The site on coenzyme PQQ synthesis protein D (PqqD) from Eubacteriales poses a mixed chemical problem. A binder must satisfy the backbone hydrogen bonds of a strand, cover nonpolar side chains on the neighbouring helices, and accommodate both acidic and basic residues around them.

Target sequence: MDKFARQIIYSNNNVNKFFLSPYIDIEIGDDGIIVERSDDGKFIMLGNHDTSSMLRILRDLREGVTFDELKKKVEIELNEEDALTWIRALYQKGIIE

Starting nanobody: QVQLQESGGGLVQAGGSLRLSCAASGRTFSINAMGWFRQAPGKEREFVTAIRRSDGSTNYADSVKGRFTISRDNAKNTAYLQMNSLKPEDTAVYYCAGSLFVSTSGDFDPDYWGQGTQVTVSS

All structures, and all verdicts on whether a swap helps, hurts or preserves binding, come from computation rather than measurement. Numbering is sequential along each chain and follows no antibody scheme.

Initially, the nanobody's CDR3 pairs with the target strand at Phe43 and Met45 and reaches the helix bearing Asp82, Trp86 and Lys93. CDR1 lies beside target His49 and Leu78. Each variant is compared with the reference, the best design so far.

## Variant 1: F101L/T104K

In CDR3, Phe101 packs against target Ile44, Leu46, Ala89, Leu90 and Lys93, while Thr104 rests on and hydrogen-bonds to Phe43. The F101L/T104K variant is predicted to bind less avidly than the reference. No reliable pose emerges. Leucine may underfill the nonpolar patch, or lysine may be repelled by target Lys42; the effects cannot be separated.

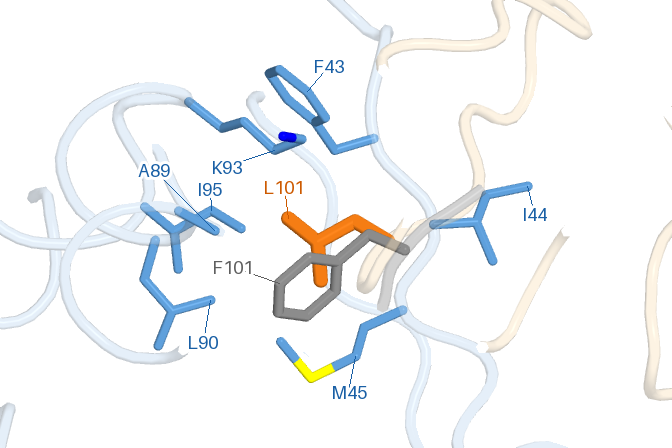
F101L beside target Ile44, Ala89, Leu90 and Lys93, with the old side chain gray, the new one orange and target residues blue. The close-ups each come from a single predicted structure, whose polar contacts are dashed; the discussion ignores those that don't recur across predictions.

## Variant 2: N32S

Asn32 in CDR1 only grazes target Leu46 and Gly47. With N32S, the binder is predicted to hold the target more loosely, and its placement becomes uncertain. Such light contacts hardly explain the loss, although asparagine may help shape the loop.

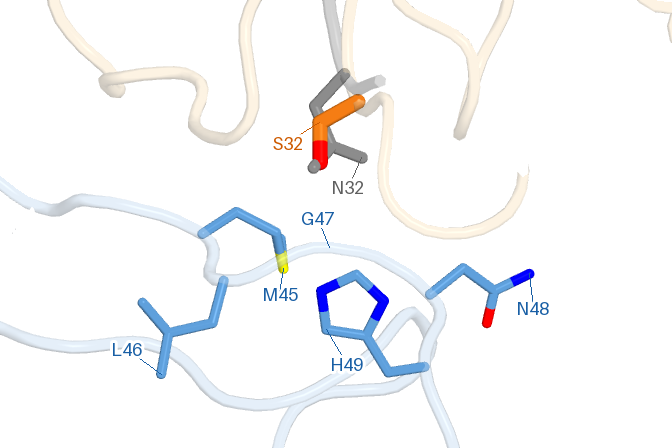
N32S near target Met45, Leu46 and Gly47.

## Variant 3: L100W

Leu100 in CDR3 lies against target Thr85 and Trp86. The L100W swap compromises predicted affinity, leaving no dependable model of the complex. The indole is plausibly too bulky for a space that suits leucine.

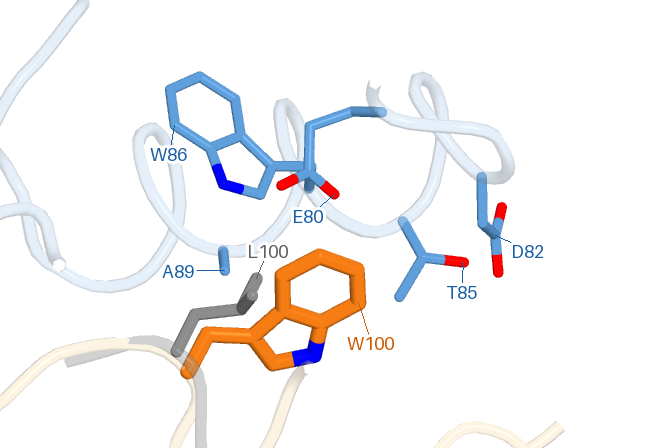
L100W beside target Thr85, Trp86 and Ala89.

## Variant 4: F101Q/T104Y

These swaps replace Phe101, on the target's nonpolar patch, and Thr104, against target Phe43. F101Q/T104Y appears to weaken computed binding, and no pose can be trusted. Burying a polar amide in place of a phenyl ring is probably costly, but the tyrosine may also contribute.

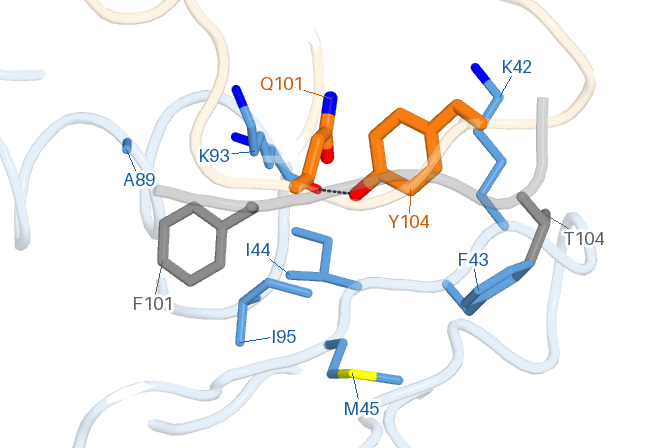
F101Q/T104Y among target Phe43, Ile44, Ala89 and Lys93.

## Variant 5: S54M/T104S

Ser54 in CDR2 brushes target Asp31 and Met45, and Thr104 hydrogen-bonds to the target's Phe43 backbone. The S54M/T104S variant is expected to bind more avidly than the reference, and replaces it.

Binder Met54 now packs against Asp31 and Met45, while Ser104 keeps the threonine's contacts. Binder Phe29 gains the target's Met54, Glu77 and Leu78, as binder Arg27 loosens from Leu78. Added nonpolar contact is a plausible cause, though neither swap is tested alone.

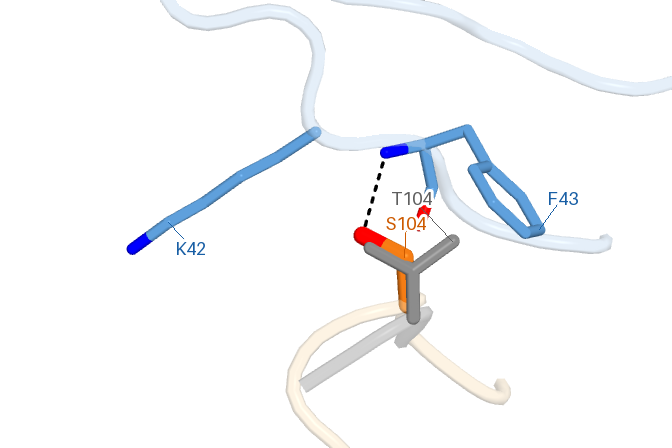
T104S beside target Lys42 and Phe43.

## Variant 6: R27H/Y112K

Arg27 in CDR1 skims target Glu77, Leu78, Asn79 and Asp82. Tyr112 in CDR3 hydrogen-bonds to Asp82 and leans on Thr85. With R27H/Y112K, the modelled grip on the target is far looser, with no credible pose. Losing the tyrosine's contacts could account for this, as could removing arginine from an acidic neighbourhood.

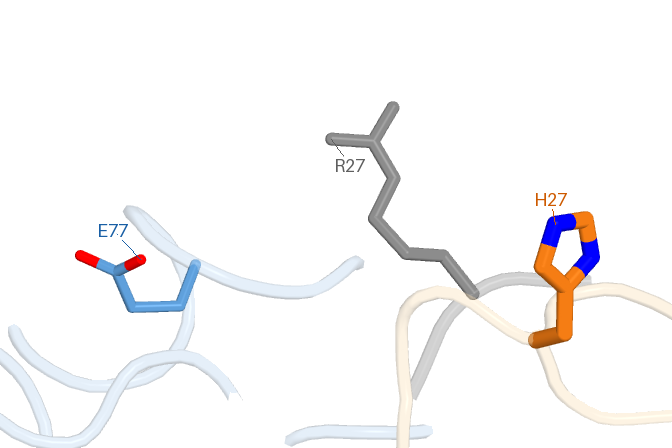
R27H near target Glu77, with the variant laid onto the earlier design's pose.

## Variant 7: Y112W

Here Tyr112, the partner of target Asp82 and Thr85, changes alone. The Y112W swap severely compromises predicted affinity, and the binder cannot be placed with confidence. Aromatic character is apparently insufficient: tryptophan is wider and cannot put a hydrogen-bond donor where the phenol does.

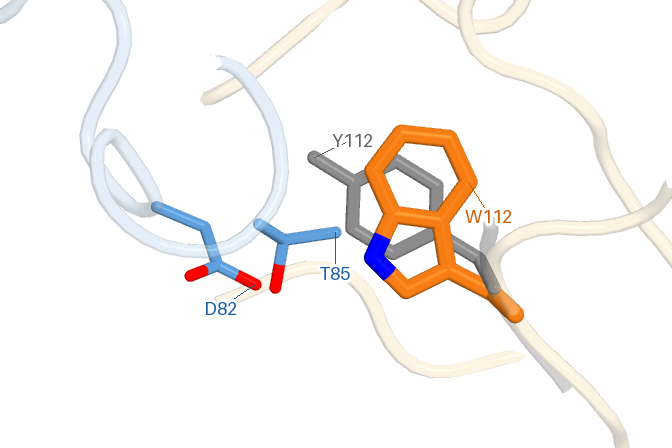
Y112W beside target Asp82 and Thr85.

## Variant 8: N32W/S104D

Asn32 lightly touches target Met45, Leu46 and Gly47, and Ser104 hydrogen-bonds to the Phe43 backbone. By computation, N32W/S104D appears to weaken binding greatly. The complex has no well-defined pose. Tryptophan may crowd the strand, and aspartate cannot donate the serine's side-chain hydrogen bond, but blame cannot be assigned to either.

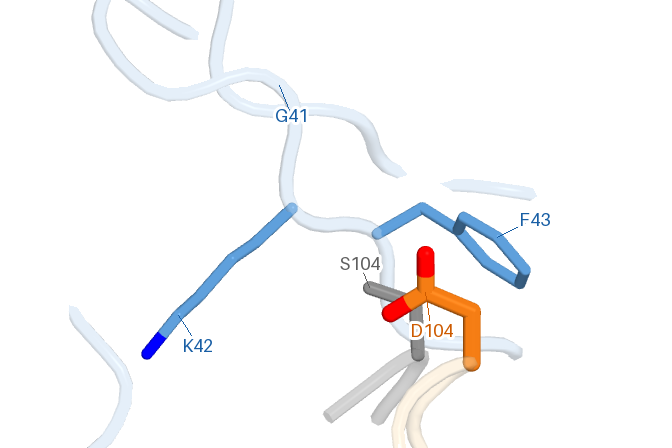
S104D near target Gly41, Lys42 and Phe43.

## Variant 9: Y112R

This swap puts a positive charge in place of Tyr112, which contacts target Asp82 and Thr85. The Y112R variant is predicted to bind far less avidly than the reference. No convincing pose is found, suggesting that a charge complementary to Asp82 cannot replace a rigid ring with a well-placed hydroxyl.

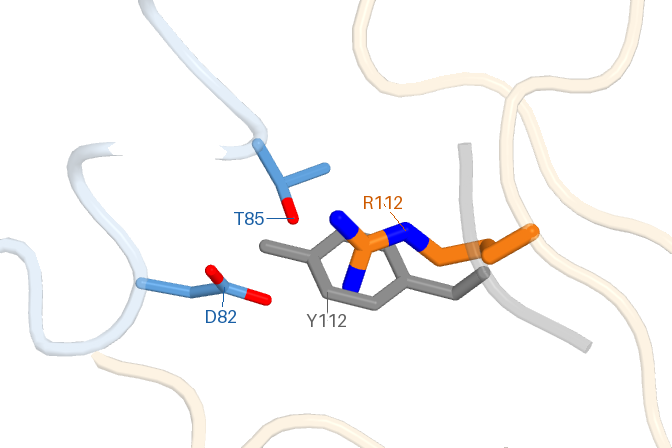
Y112R beside target Asp82 and Thr85.

## Variant 10: S99E

Ser99 in CDR3 has no persistent contact with the target. With S99E, the binder is predicted to hold the target much more tightly, and this variant becomes the reference.

Glu99 forms a salt bridge with target Lys93, which gives up its bridge to binder Asp109. Binder Phe101 gains a backbone hydrogen bond to Lys93 while losing contact with Ile44. In CDR1, Ser30 now hydrogen-bonds to target Asn48, and Asn32 packs against Met45. Since one salt bridge replaces another, the gain probably reflects better charge placement and the accompanying adjustment of both loops.

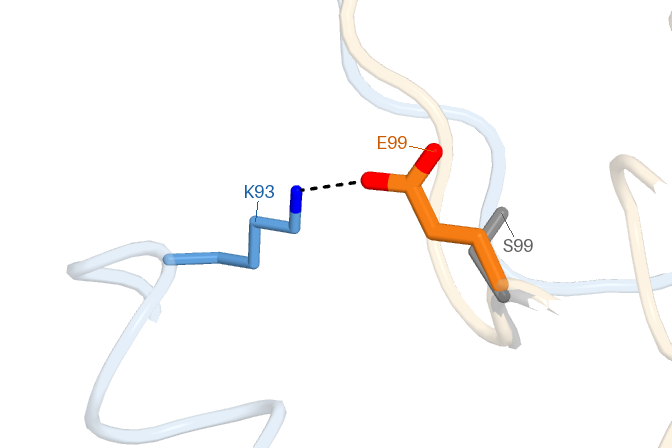
S99E beside target Lys93.

## Variant 11: F29I

Phe29 in CDR1 nestles among the target's Met54, Glu77, Leu78 and Trp86. The F29I swap leaves predicted affinity about unchanged and is not retained. Ile29 touches target His49, Leu78 and Trp86, while binder Asn32 loses Met45 and binder Ser105 loses a hydrogen bond to Lys42. This patch seems to accept aliphatic as well as aromatic cover.

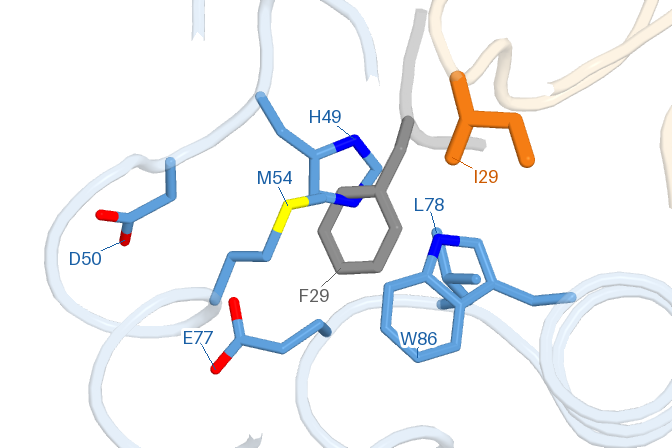
F29I among target His49, Met54, Glu77, Leu78 and Trp86.

## Variant 12: L100P

Proline replaces Leu100, which covers target Thr85 and Trp86. In the models, L100P appears to impair binding severely, and no trustworthy pose remains. Proline offers less reach, lacks a backbone NH and may distort CDR3 just before it pairs with the target strand.

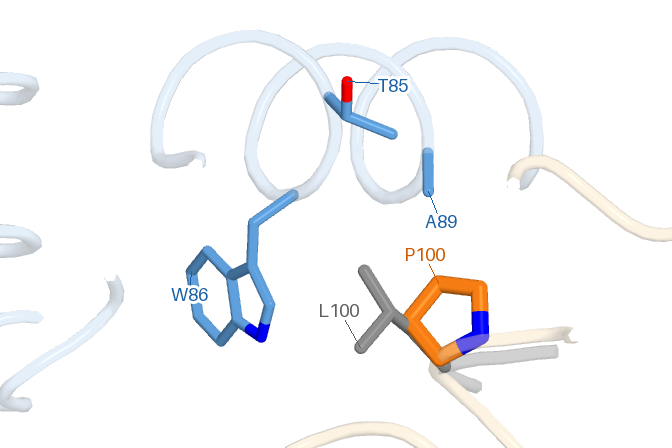
L100P beside target Thr85, Trp86 and Ala89.

## Variant 13: M54Y

The binder's Met54 rests against target Asp31 and Met45. The M54Y variant is predicted to bind more avidly than the reference, and takes its place. Tyr54 keeps both contacts and adds target Phe43. Its broad ring probably covers more of the strand's nonpolar face, with a hydroxyl that tolerates the polar surroundings.

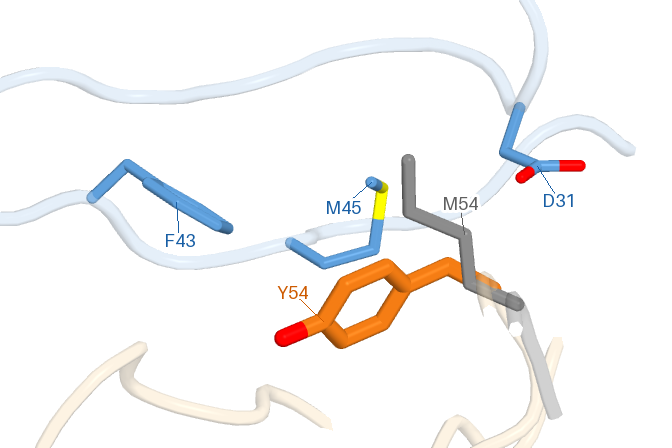
M54Y against target Asp31, Phe43 and Met45.

## Variant 14: T28Y/S104F

Thr28 in CDR1 just reaches target His49 and Leu78, while Ser104 packs against Phe43 and bonds to its backbone. With T28Y/S104F, predicted binding is much like that of the reference, which stays in place.

Tyr28 only brushes Leu78. Phe104 keeps the backbone pairing and packing with Phe43 but lacks the side-chain hydrogen bond. Binder Tyr54 loses Phe43, Ser105 loses Lys42, and Ser30 shifts its hydrogen bond from the target's Asn48 backbone to that of Leu46. Position 104 thus seems able to accept a ring and forgo its hydroxyl.

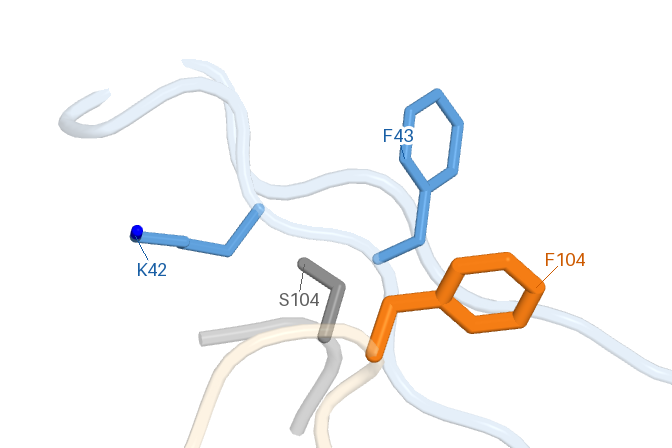
S104F beside target Lys42 and Phe43.

## Variant 15: T28G/S104G

These swaps remove the side chains of Thr28, lightly touching target His49 and Leu78, and Ser104, against Phe43. The T28G/S104G pair compromises predicted affinity. Gly28 gains a backbone hydrogen bond to His49, but Gly104 retains only its backbone pairing with Phe43, and binder Ser105 leaves Lys42. Lost packing or greater flexibility in either loop could be responsible.

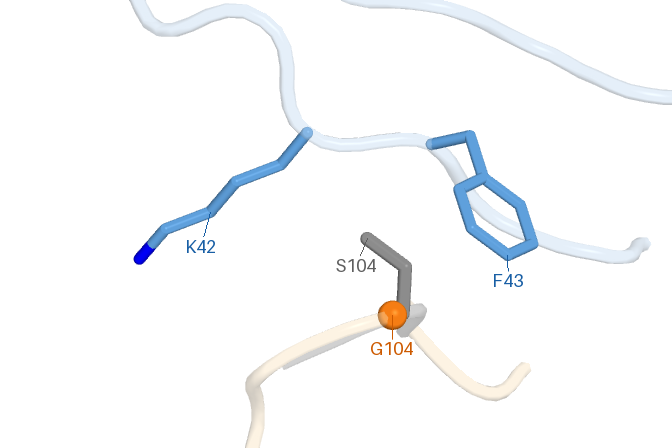
S104G beside target Lys42 and Phe43.

## Variant 16: G26H

Gly26 in CDR1 makes no lasting target contact. By computation, G26H appears to be neutral, and it is not carried forward. His26 also finds no steady partner, so this position probably lies outside the interface. Binder Gln1 gains a backbone hydrogen bond to target Glu81, while Val2 loses Asp82 and Phe29 loses Glu77.

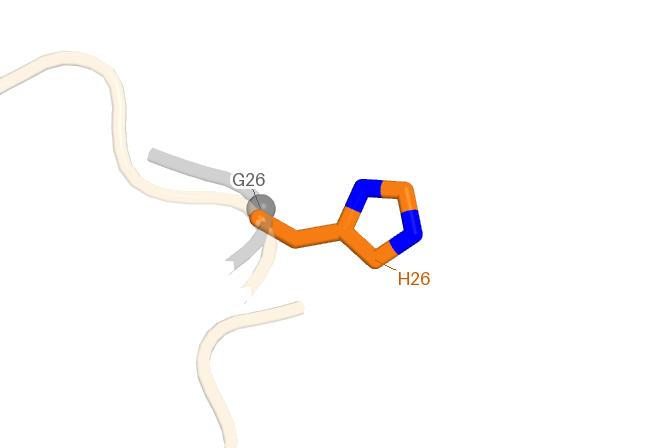
G26H, with no target residue close enough to be drawn.

## Variant 17: Y112R

This swap recurs on a reference that now carries Glu99 and Tyr54, with Tyr112 still contacting target Asp82 and Thr85. The Y112R variant is expected to bind far less avidly than the reference.

Arg112 does form a salt bridge with Asp82, but it loses Thr85 and the pose shifts. Binder Arg53, Tyr54 and Phe101 gain contacts with target Asp31, Ile34 and Gly47, respectively, while binder Val2 loses Asp82 and Phe29 loses the target's Met54. The new bridge apparently cannot make up for the tyrosine's fit against the helix.

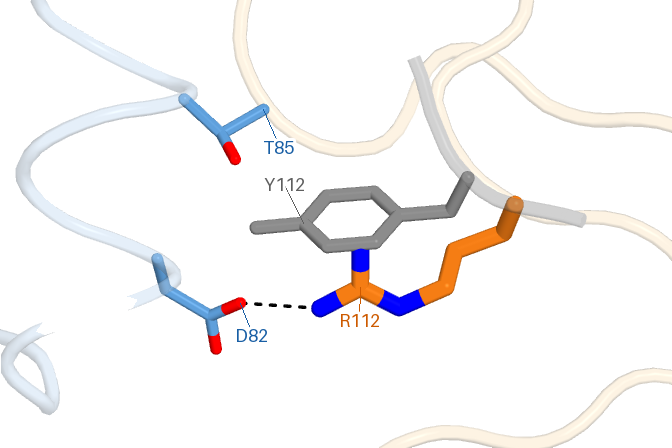
Y112R beside target Asp82 and Thr85.

## The resulting design

The best design overall is variant 13, which carries S54Y/S99E/T104S relative to the start. It is predicted to bind far better than the starting nanobody, with a confidently modelled interface.

Final nanobody: QVQLQESGGGLVQAGGSLRLSCAASGRTFSINAMGWFRQAPGKEREFVTAIRRYDGSTNYADSVKGRFTISRDNAKNTAYLQMNSLKPEDTAVYYCAGELFVSSSGDFDPDYWGQGTQVTVSS

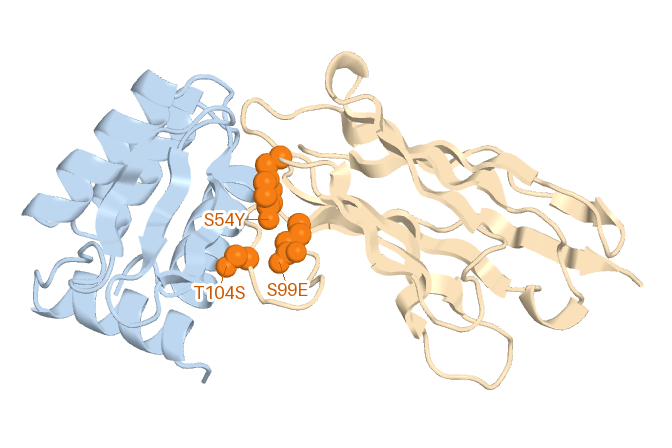
The whole final complex, with the target pale blue, the binder pale orange and the side chains changed by S54Y/S99E/T104S as orange spheres.

## What the target wants

The predictions favor a CDR3 that pairs with the target strand, through binder Val102 to Met45 and Ser104 to Phe43, and lays nonpolar side chains against the adjoining helix. Leucine suits position 100, over target Thr85, Trp86 and Ala89. Phe101 covers target Leu46, Trp86, Ala89, Leu90 and Lys93, though its importance is inferred from these contacts and from double swaps only.

The models also favor glutamate at binder position 99, facing target Lys93, and tyrosine at 112, facing Asp82 and Thr85. Position 54 does best with tyrosine across target Asp31, Phe43 and Met45. Position 29 takes either phenylalanine or isoleucine against target Leu78 and Trp86, and position 32 is best left as asparagine. Positions 26, 28 and 104 allow some latitude.

The predictions argue against tryptophan or proline at 100, tryptophan or arginine at 112, serine at 32, and glycine at both 28 and 104 together. An opposite charge is no guarantee of improvement: it is expected to help beside target Lys93, where it replaces an idle serine, but to hurt beside Asp82, where it displaces a well-fitted tyrosine.